# Greasy Strands, Scattered Arginines: Redesigning a Minibinder for a Copper Chaperone

This target asks a binder to do two things at once. Its strands offer valines and leucines, which want to be covered by other greasy side chains. Among them sit arginines and glutamines, which lose contact with water when covered and so want charged or hydrogen-bonding partners in return. Alongside lies a helix rich in alanine and leucine, where the question is how much bulk will fit.

The target is the copper chaperone PCu(A)C from Alphaproteobacteria, and the binder is a small helical protein. Everything here, shapes and outcomes alike, is what a structure prediction model expects; none of it has been measured, and real binding may differ.

Target sequence: MTERSMMTTRRTLGIGLAALALTPGVAGAHEPRRGPNGGQKVDIGQNHGELVAQGGTLRLFLFDGADRPLPAAGASAQAVVLAGGRQATVALTPAGANVLAGSGDFTAARGMRAVVTLTLPNQRPVQARFTPMDQD

Starting binder sequence: MSLRERLRSIFEDFGYVNRGEEELVVAALAEAIAAGLSYEEVKRALMRALYALVMGGEEPESEEAEDRLVAKLWPPEFLEEFGRKLEEVVEEQ

Backbone model:
């Protein structure tokens, strides 16, 4: 039996990636929580964002670090939605006082993932990851 | 500065990986570097760690699929600058 060098390299990478996949660290001091609009609320940059997914529509509610509504005027975001084994890109634009919204080619369902890149006026882009249908 | 501290510092100018996620990526990279992997192999570990932040324990269908998803989700200025700094860390070990 051979095997030494290939097994060592592959096992090391696999172990590291498996540990990453099993770690609940993203829920630390800023754990995802149910937001006031029934969505998933997470940290995004210095602020909080709550993502509500329904049908083919996303709404991103913006809050500052003290959980006060943060104006959406002048902000934009883009979401990449992973649902049903497919990817959809959704542009999110101002749709209310503290809301960015948009629609795309997806259907909200358990297991969906969304990666949102938010750009506030005069700020660098910041990104957050959501599982909006898997809250609890 | 320790290896983990050096890796952590690479994230300071970026908003594309939040603080909790930084430690997950740093752990994967530090493990690869400590195992003596080449920069190219450590770069694969970076791509897989970023993929896992989105996909969890699900493995990509191929390295090409992994790269496509990561490139869609993280902008090239982040990936290029992180890669450059990571190469420096690997070469100094």
């Amino acid at each position: 039996m051979t095997e030494r060098s290939m097994m060592t390299t592959r096992r090391t990478l696999g172990i590291g990636l498996a540990a990453l996949a099993l770690t609940p660290g993203v829920a630390g001091a800023h754990e995802p929580r149910r937001g006031p609009n029934g969505g998933q609320k997470v940290d995004i940059g210095q602020n909080h964002g709550e993502l509500v997914a329904q049908g083919g529509t996303l709404r991103l509610f913006l809050f500052d670090g003290a959980d006060r509504p943060l104006p959406a005027a002048g902000a934009s975001a883009q979401a990449v939605v992973l649902a049903g084994g497919r990817q959809a890109t959704v542009a999110l634009t101002p749709a209310g006082a503290n809301v960015l919204a948009g629609s795309g080619d997806f259907t909200a369902a358990r297991g969906m993932r969304a990666v949102v890149t938010l750009t506030l006026p005069n700020q660098r882009p910041v990104q957050a990851r959501f599982t909006p249908m898997d809250q609890d | 500065m320790s290896l983990r501290e050096r890796l952590r510092s690479i994230f300071e100018d970026f908003g594309y990986v939040n603080r909790g996620e930084e430690e997950l990526v740093v752990a994967a990279l530090a493990e690869a570097i400590a195992a003596g992997l080449s920069y190219e192999e450590v770069k694969r570990a970076l791509m897989r760690a970023l993929y896992a932040l989105v996909m969890g324990g699900e493995e990509p269908e191929s390295e090409e699929a992994e790269d496509r998803l990561v490139a869609k989700l993280w902008p090239p200025e982040f990936l290029e600058e992180f890669g450059r700094k990571l190469e420096e860390v690997v070469e100094e070990q």

In the starting model, the binder's Leu69 and Leu73 cover the target's Leu82, Val80 and Val115. The binder's Glu21 and Glu58 form salt bridges with the target's Arg129 and Arg113. Tyr16, in a binder loop, lies against the target's Pro125 and Gln127. Each step below changes the best design so far, which I call the parent.

## Step 1: leucine for Tyr16, valine for Ala52, isoleucine for Glu58

The first step puts leucine in place of Tyr16 in a loop, valine in place of Ala52 in helix 3, and isoleucine in place of Glu58 in a loop. Computed binding goes down sharply, and the starting design remains the parent. The model no longer settles on a way for the two proteins to dock. In the parent, Tyr16 touches Pro125 and Gln127, Glu58 pairs with the target's Arg113, and Ala52 has no steady contact. Isoleucine cannot form a salt bridge, which may contribute, but the three changes cannot be separated.

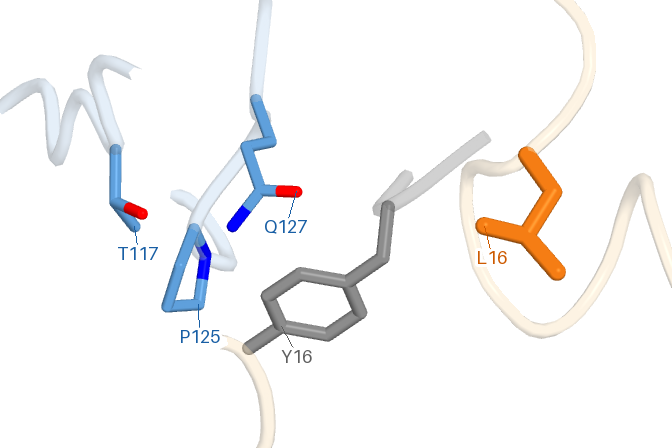
Leucine in place of the binder's Tyr16 (old side chain gray, new one orange), laid onto the parent's pose near the target's Thr117, Pro125 and Gln127 (blue). Only one of the repeated predictions is pictured each time, with dashes for its possible hydrogen bonds; the text counts only contacts that most of the models share.

## Step 2: valine for Ala28

Valine takes the place of Ala28 in helix 2. The substitution is favored by the calculation and becomes part of the parent. Alanine has no steady contact here, while valine lightly meets the target's Thr12, Gly16 and Leu20. A slightly larger greasy side chain probably suits this small-featured helix, though such light contacts explain only so much.

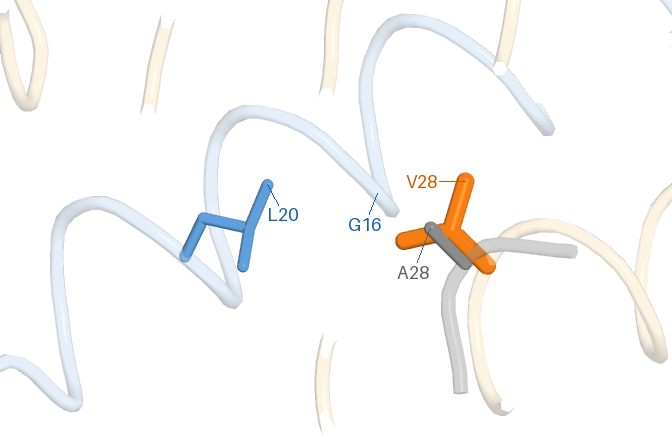
Valine in place of the binder's Ala28, near the target's Gly16 and Leu20.

## Step 3: aspartate for Trp74

Aspartate replaces Trp74 in the loop after helix 4. This variant ranks far worse, and the parent stands. Tryptophan rests against the target's Arg129; with aspartate, the model finds no dependable docked arrangement. A negative charge near an arginine might sound attractive, but here it does not make up for the lost tryptophan. The likely reason is the loss of a broad aromatic surface.

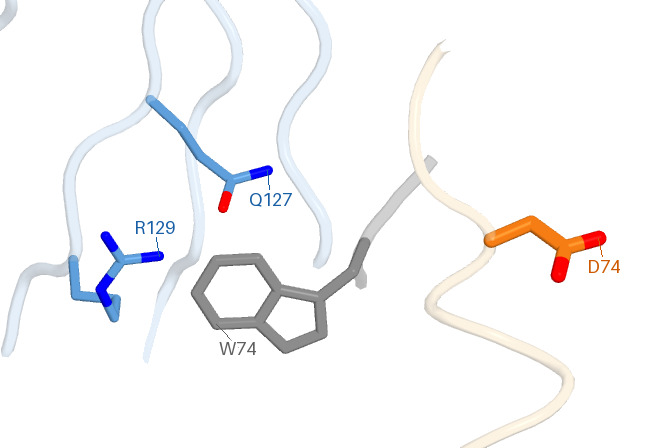
Aspartate in place of the binder's Trp74, laid onto the parent's pose near the target's Gln127 and Arg129.

## Step 4: threonine for Val28, methionine for Ala45

Here threonine replaces Val28 in helix 2, and methionine replaces Ala45 in helix 3. Together they are predicted to weaken binding, so neither is kept. Threonine loses valine's light contacts. Methionine gains one with the target's Ile15, where alanine had only grazed Leu13. The whole pose also moves: Lys72 picks up a hydrogen bond to Gln87, but Leu24, Arg48 and Leu69 let go of the target's Leu20, Leu17 and Leu82. The added bulk of methionine may push the helices out of register, but the pair cannot be untangled.

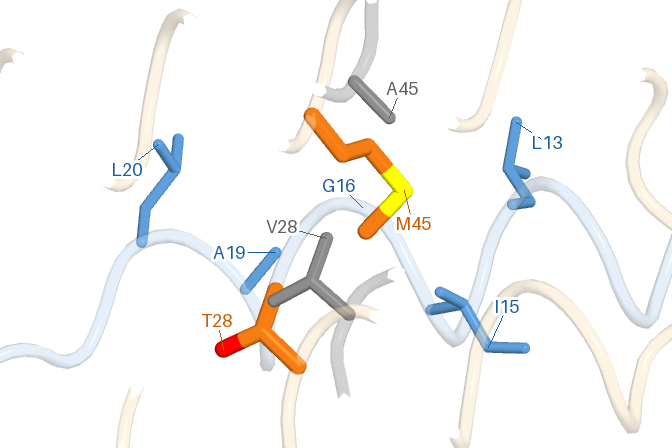
Threonine in place of Val28 and methionine in place of Ala45 on the binder, near the target's Leu13, Ile15, Gly16, Ala19 and Leu20.

## Step 5: serine for Asn18

Serine goes in for Asn18, in the loop leading into helix 2. Computed binding goes up, and serine joins the parent. The contacts do not explain why. Asparagine brushes the target's Ala27, Gly28 and Arg129, while serine keeps only a light touch on Arg129. Elsewhere, Glu63 gains a salt bridge with the target's Arg10, but Ala52 leaves Leu20 and Lys72 leaves Val80. Perhaps the smaller side chain simply sits more easily in this tight spot.

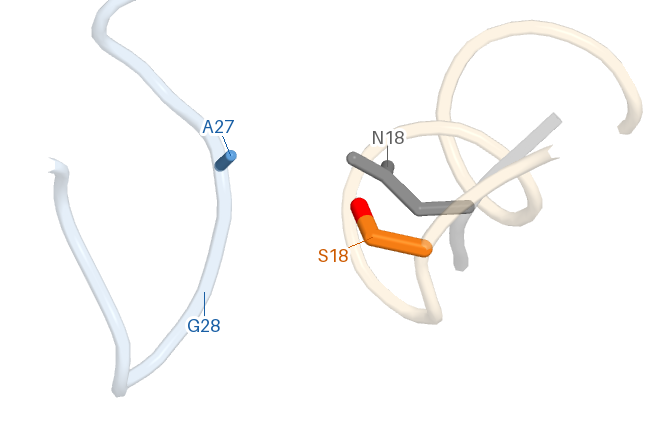
Serine in place of the binder's Asn18, near the target's Ala27 and Gly28.

## Step 6: arginine for Lys72, arginine for Pro76

Arginine replaces both Lys72 in helix 4 and Pro76 in helix 5. The pair ranks better than the parent and is carried forward. At position 72, lysine lies only against the target's Gln87. Arginine covers Val80 as well as Gln87 and hydrogen-bonds to Gln87 and Thr89. Position 76 has no steady target contact before or after, and the salt bridge from Glu63 to Arg10 disappears. Arginine's ability to form several hydrogen bonds suits this polar edge, though the pair was tested only together.

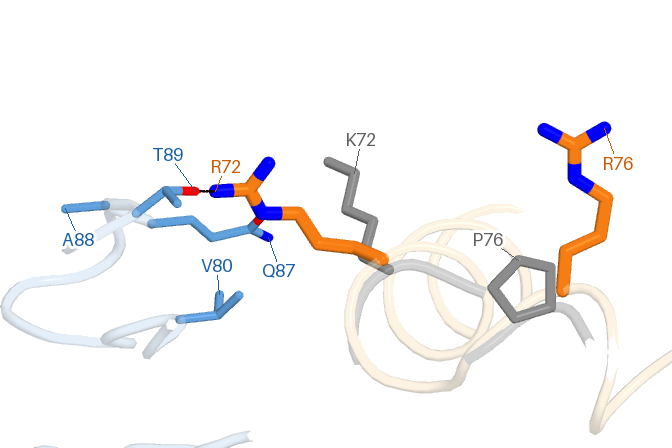
Arginine in place of Lys72 and of Pro76 on the binder, near the target's Val80, Gln87, Ala88 and Thr89.

## Step 7: lysine for Arg19, phenylalanine for Leu46, proline for Glu61

This step sets lysine in place of Arg19 in helix 2, phenylalanine in place of Leu46 in helix 3, and proline in place of Glu61 in a loop. The trio is predicted to strengthen binding, and all three enter the parent. None of these positions has a steady target contact, before or after, although the pose shifts. The interface therefore offers no explanation. An effect on the binder's own fold is possible, but nothing here shows it.

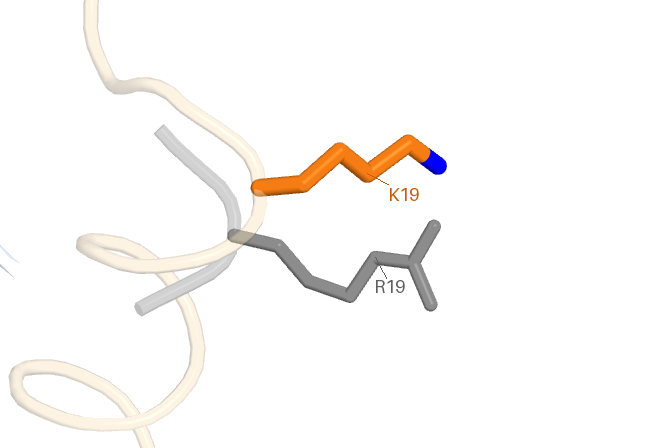
Lysine in place of the binder's Arg19, with no target residue close enough to be drawn.

## Step 8: threonine for Tyr16

Threonine now stands in for Tyr16, in the loop before helix 2. The calculation sees essentially no difference, and the parent keeps its tyrosine. The side chain's contact with the target's Pro125 and Gln127 is lost, but the backbone of residue 16 still hydrogen-bonds to Arg129. As the pose adjusts, Pro75 moves onto Gln127, which may partly make up for the missing ring.

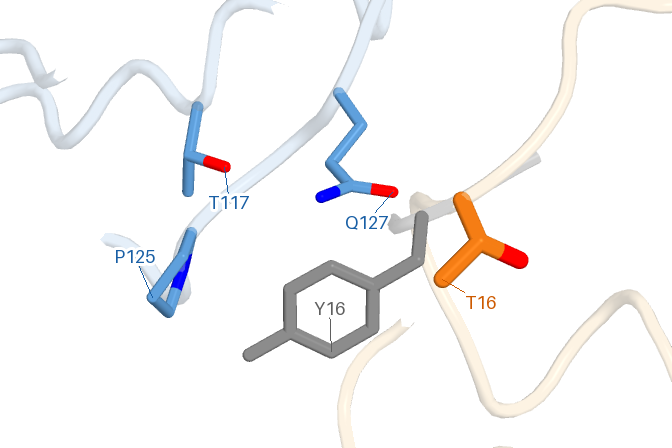
Threonine in place of the binder's Tyr16, near the target's Thr117, Pro125 and Gln127.

## Step 9: phenylalanine for Tyr16

At the same loop position, phenylalanine replaces Tyr16. This one is disfavored by the calculation, and the parent is unchanged. The listed contacts are identical: Pro125, Gln127 and the backbone hydrogen bond to Arg129 all remain, though the pose shifts. What phenylalanine lacks is tyrosine's hydroxyl. Threonine, which ranked level, has one too, so a polar group may be useful here, but the contacts do not show how.

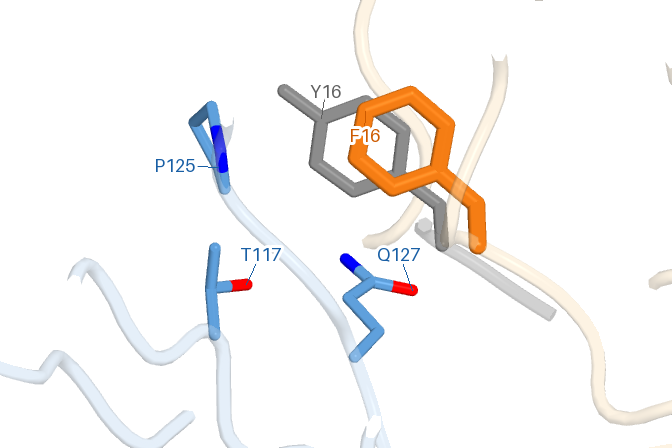
Phenylalanine in place of the binder's Tyr16, near the target's Thr117, Pro125 and Gln127.

## Step 10: serine for Ala45

Serine replaces Ala45 in helix 3. The variant ranks level with the parent, which is retained. Alanine has no steady contact in this pose, and serine only grazes the target's Thr12 as the complex shifts a little. The two side chains are close in size, so a neutral result is unsurprising.

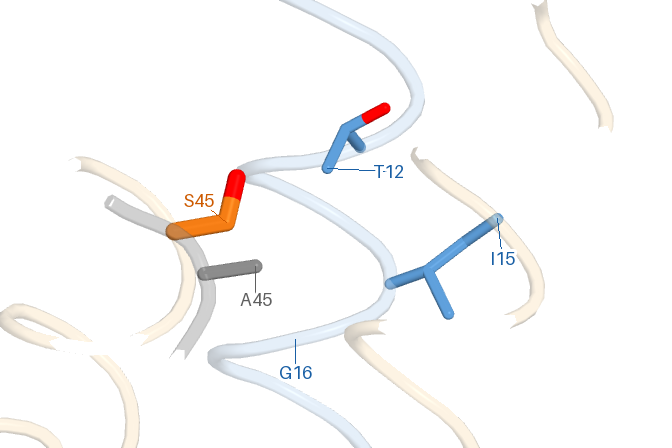
Serine in place of the binder's Ala45, near the target's Thr12, Ile15 and Gly16.

## Step 11: lysine for Leu73

Lysine goes in for Leu73 in helix 4. Predicted binding falls steeply, and leucine stays. In the parent, Leu73 covers the target's Val80 and Val115, and its backbone hydrogen-bonds to Gln127. With lysine, the model cannot place the binder with any assurance. A positive charge pressed against valines is costly to bury, which is the likely reason.

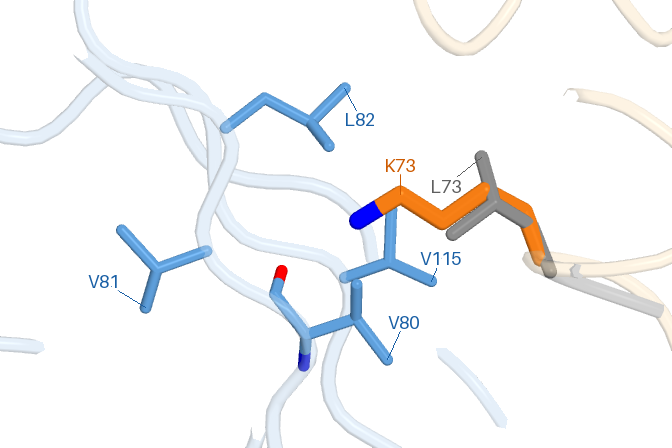
Lysine in place of the binder's Leu73, laid onto the parent's pose near the target's Val80, Val81, Leu82 and Val115.

## Step 12: methionine for Leu24, lysine for Leu69, lysine for Arg72

Methionine replaces Leu24 in helix 2, while lysine replaces both Leu69 and Arg72 in helix 4. The combination ranks far worse and is dropped. Methionine trades the target's Leu22 for Leu20 and Val26. Lys69 only grazes Leu82, which leucine had covered, and Lys72 loses Val80 and the hydrogen bonds to Gln87 and Thr89. Tyr16 reaches Val126, but Met55 leaves Arg113, and Leu73 loses both Val115 and its backbone bond to Gln127. Charge placed over a greasy patch probably hurts, though no single substitution can be blamed.

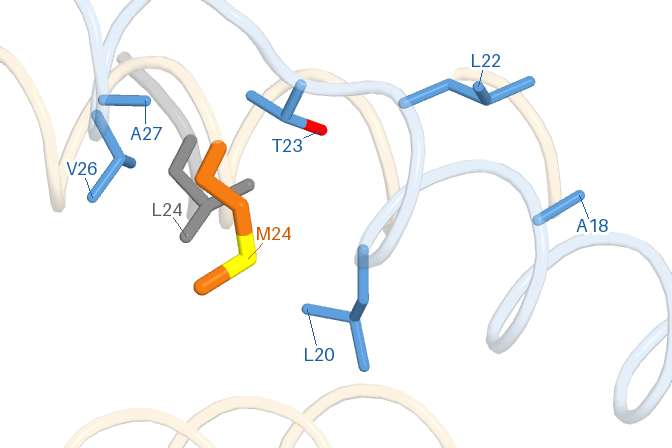
Methionine in place of the binder's Leu24, near the target's Ala18, Leu20, Leu22, Thr23, Val26 and Ala27.

## Step 13: glutamine for Glu12, valine for Phe14, glutamate for Ala35

Glutamine replaces Glu12 in helix 1, valine replaces Phe14 in the following loop, and glutamate replaces Ala35 in helix 2. As a set they are predicted to weaken binding, and the parent holds. Glu12 and Phe14 each lightly touch the target's Arg124; their replacements do not. Glu35 grazes Arg11, while Tyr16 comes away from Pro125 as the pose shifts. Losing a negative charge near Arg124 may matter, but the effects are mixed together.

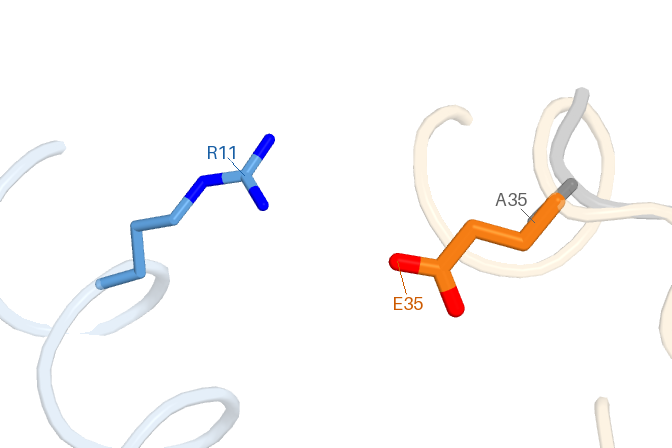
Glutamate in place of the binder's Ala35, with the old binder laid onto the new pose, near the target's Arg11.

## Step 14: alanine for Val28

Alanine returns in place of Val28 in helix 2. Computed binding hardly moves, and the parent keeps valine. Valine now sits against the target's Ala18, whereas alanine only grazes Leu20 in a shifted pose. Valine's earlier advantage over alanine thus seems to depend on the rest of the design.

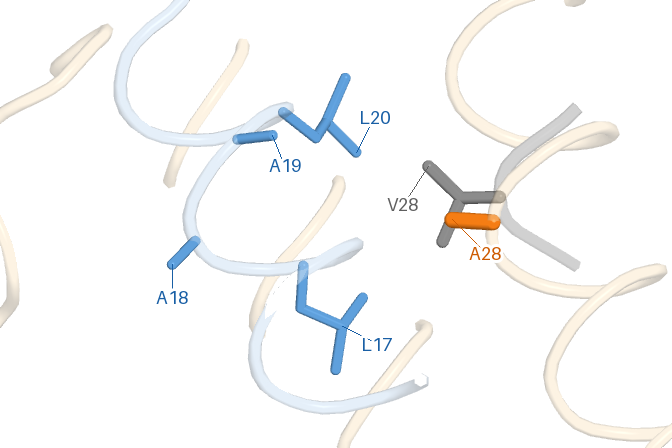
Alanine in place of the binder's Val28, near the target's Leu17, Ala18, Ala19 and Leu20.

## Step 15: tyrosine for Ala49

Tyrosine takes the place of Ala49 in helix 3. The result is a large drop in the ranking, and alanine remains. Yet tyrosine gains contact with the target's Leu17 and Ala21, and Glu21, Val28 and Ala32 find new neighbors in Val26, Leu17 and Leu13. The cost appears elsewhere: Met55 loses its contact with Arg113, including a backbone hydrogen bond. A bulky ring where alanine sat probably forces the helices to shift.

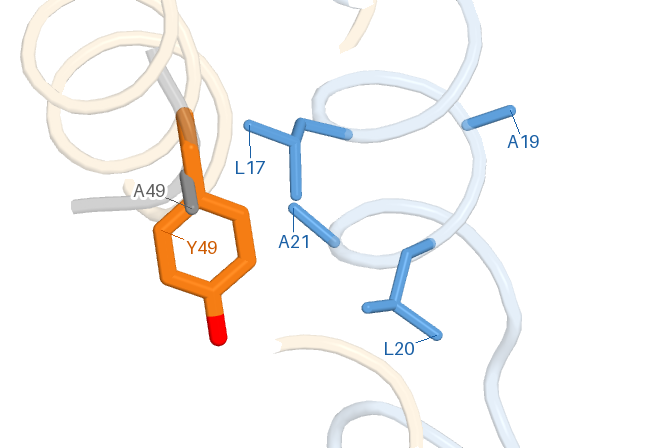
Tyrosine in place of the binder's Ala49, near the target's Leu17, Ala19, Leu20 and Ala21.

## Step 16: isoleucine for Leu24

Isoleucine replaces Leu24 in helix 2. It ranks about even with the parent, which stays as it is. Both side chains rest on the target's Leu22, despite a small change in pose. They are similar in size and equally greasy, so either seems to serve.

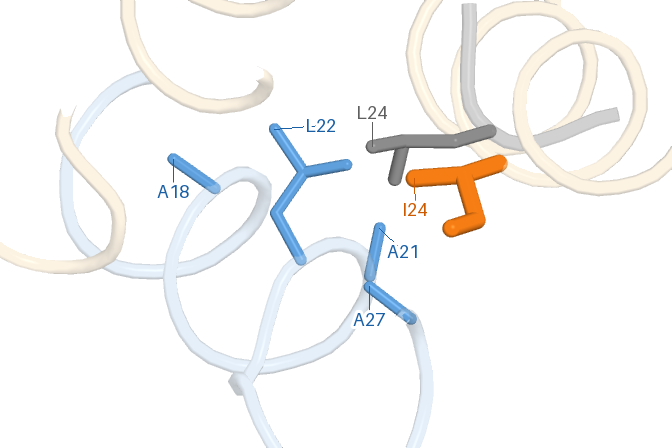
Isoleucine in place of the binder's Leu24, near the target's Ala18, Ala21, Leu22 and Ala27.

## Step 17: glutamate for Arg72

Glutamate replaces Arg72 in helix 4. The substitution is disfavored by the calculation, and arginine is retained. Arginine covers the target's Val80 and hydrogen-bonds to Gln87 and Thr89; glutamate only skims Gln87. Its shorter side chain probably cannot replace that reach.

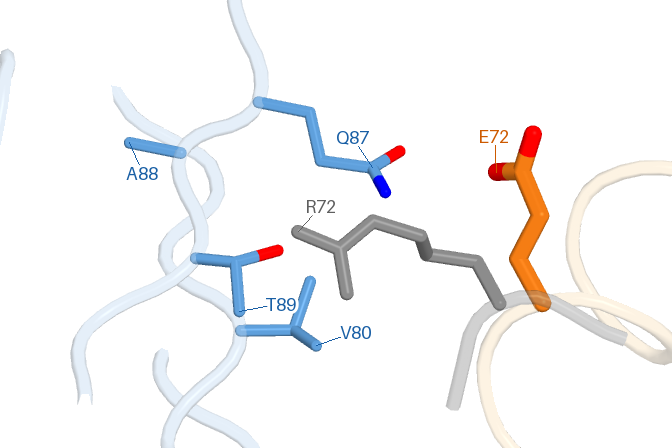
Glutamate in place of the binder's Arg72, near the target's Val80, Gln87, Ala88 and Thr89.

## The best design

The best design is the parent that emerged from step 7. It carries Ser18, Lys19, Val28, Phe46, Pro61, Arg72 and Arg76, and it ranks far better than the starting design by the same calculation.

Best binder sequence: MSLRERLRSIFEDFGYVSKGEEELVVAVLAEAIAAGLSYEEVKRAFMRALYALVMGGEEPPSEEAEDRLVARLWPREFLEEFGRKLEEVVEEQ

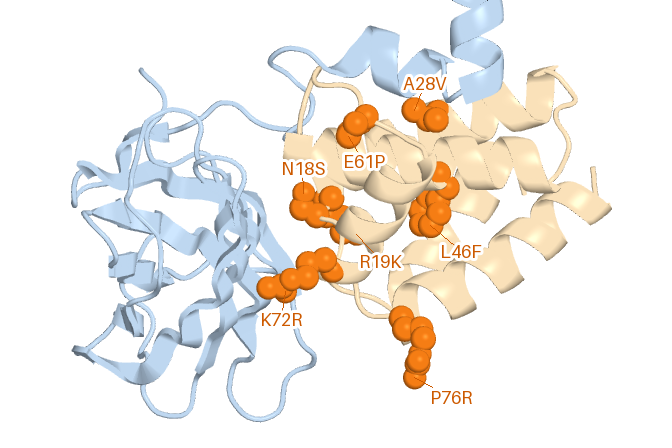
The whole final complex, with the target in pale blue, the binder in pale orange, and the side chains that differ from the start as orange spheres.

## What this target wants from a binder

The predictions favor a greasy center on helix 4. Leucine at position 73 covers the target's Val80 and Val115, and lysine there costs the model its docked pose. Leucine at 69, over Leu82, looks worth keeping too, though lysine was tried there only alongside other changes.

Around that center, they favor side chains that answer the target's polar groups. Arginine at 72 reaches Gln87 and Thr89, and glutamate does less well. Lysine also trailed there, but only in combinations. Glu21 and Glu58 pair with Arg129 and Arg113 and are sensible to keep, although neither was tested alone. Tryptophan at 74 should stay, since aspartate is no substitute. At 16, tyrosine and threonine rank alike and phenylalanine ranks lower, which hints at a use for a hydroxyl.

Against the target's helix, the predictions favor modest size. Leucine or isoleucine serves at 24, alanine or valine at 28, and alanine or serine at 45. Position 49 should stay small: tyrosine gains contacts there and still ranks far worse. New contacts are a poor bargain if they disturb those already holding the complex together.

Some gains remain unexplained. Serine at 18 ranks better than asparagine without richer contacts, and the changes at 19, 46 and 61 helped as a group without touching the target. They are worth keeping, and worth testing one at a time.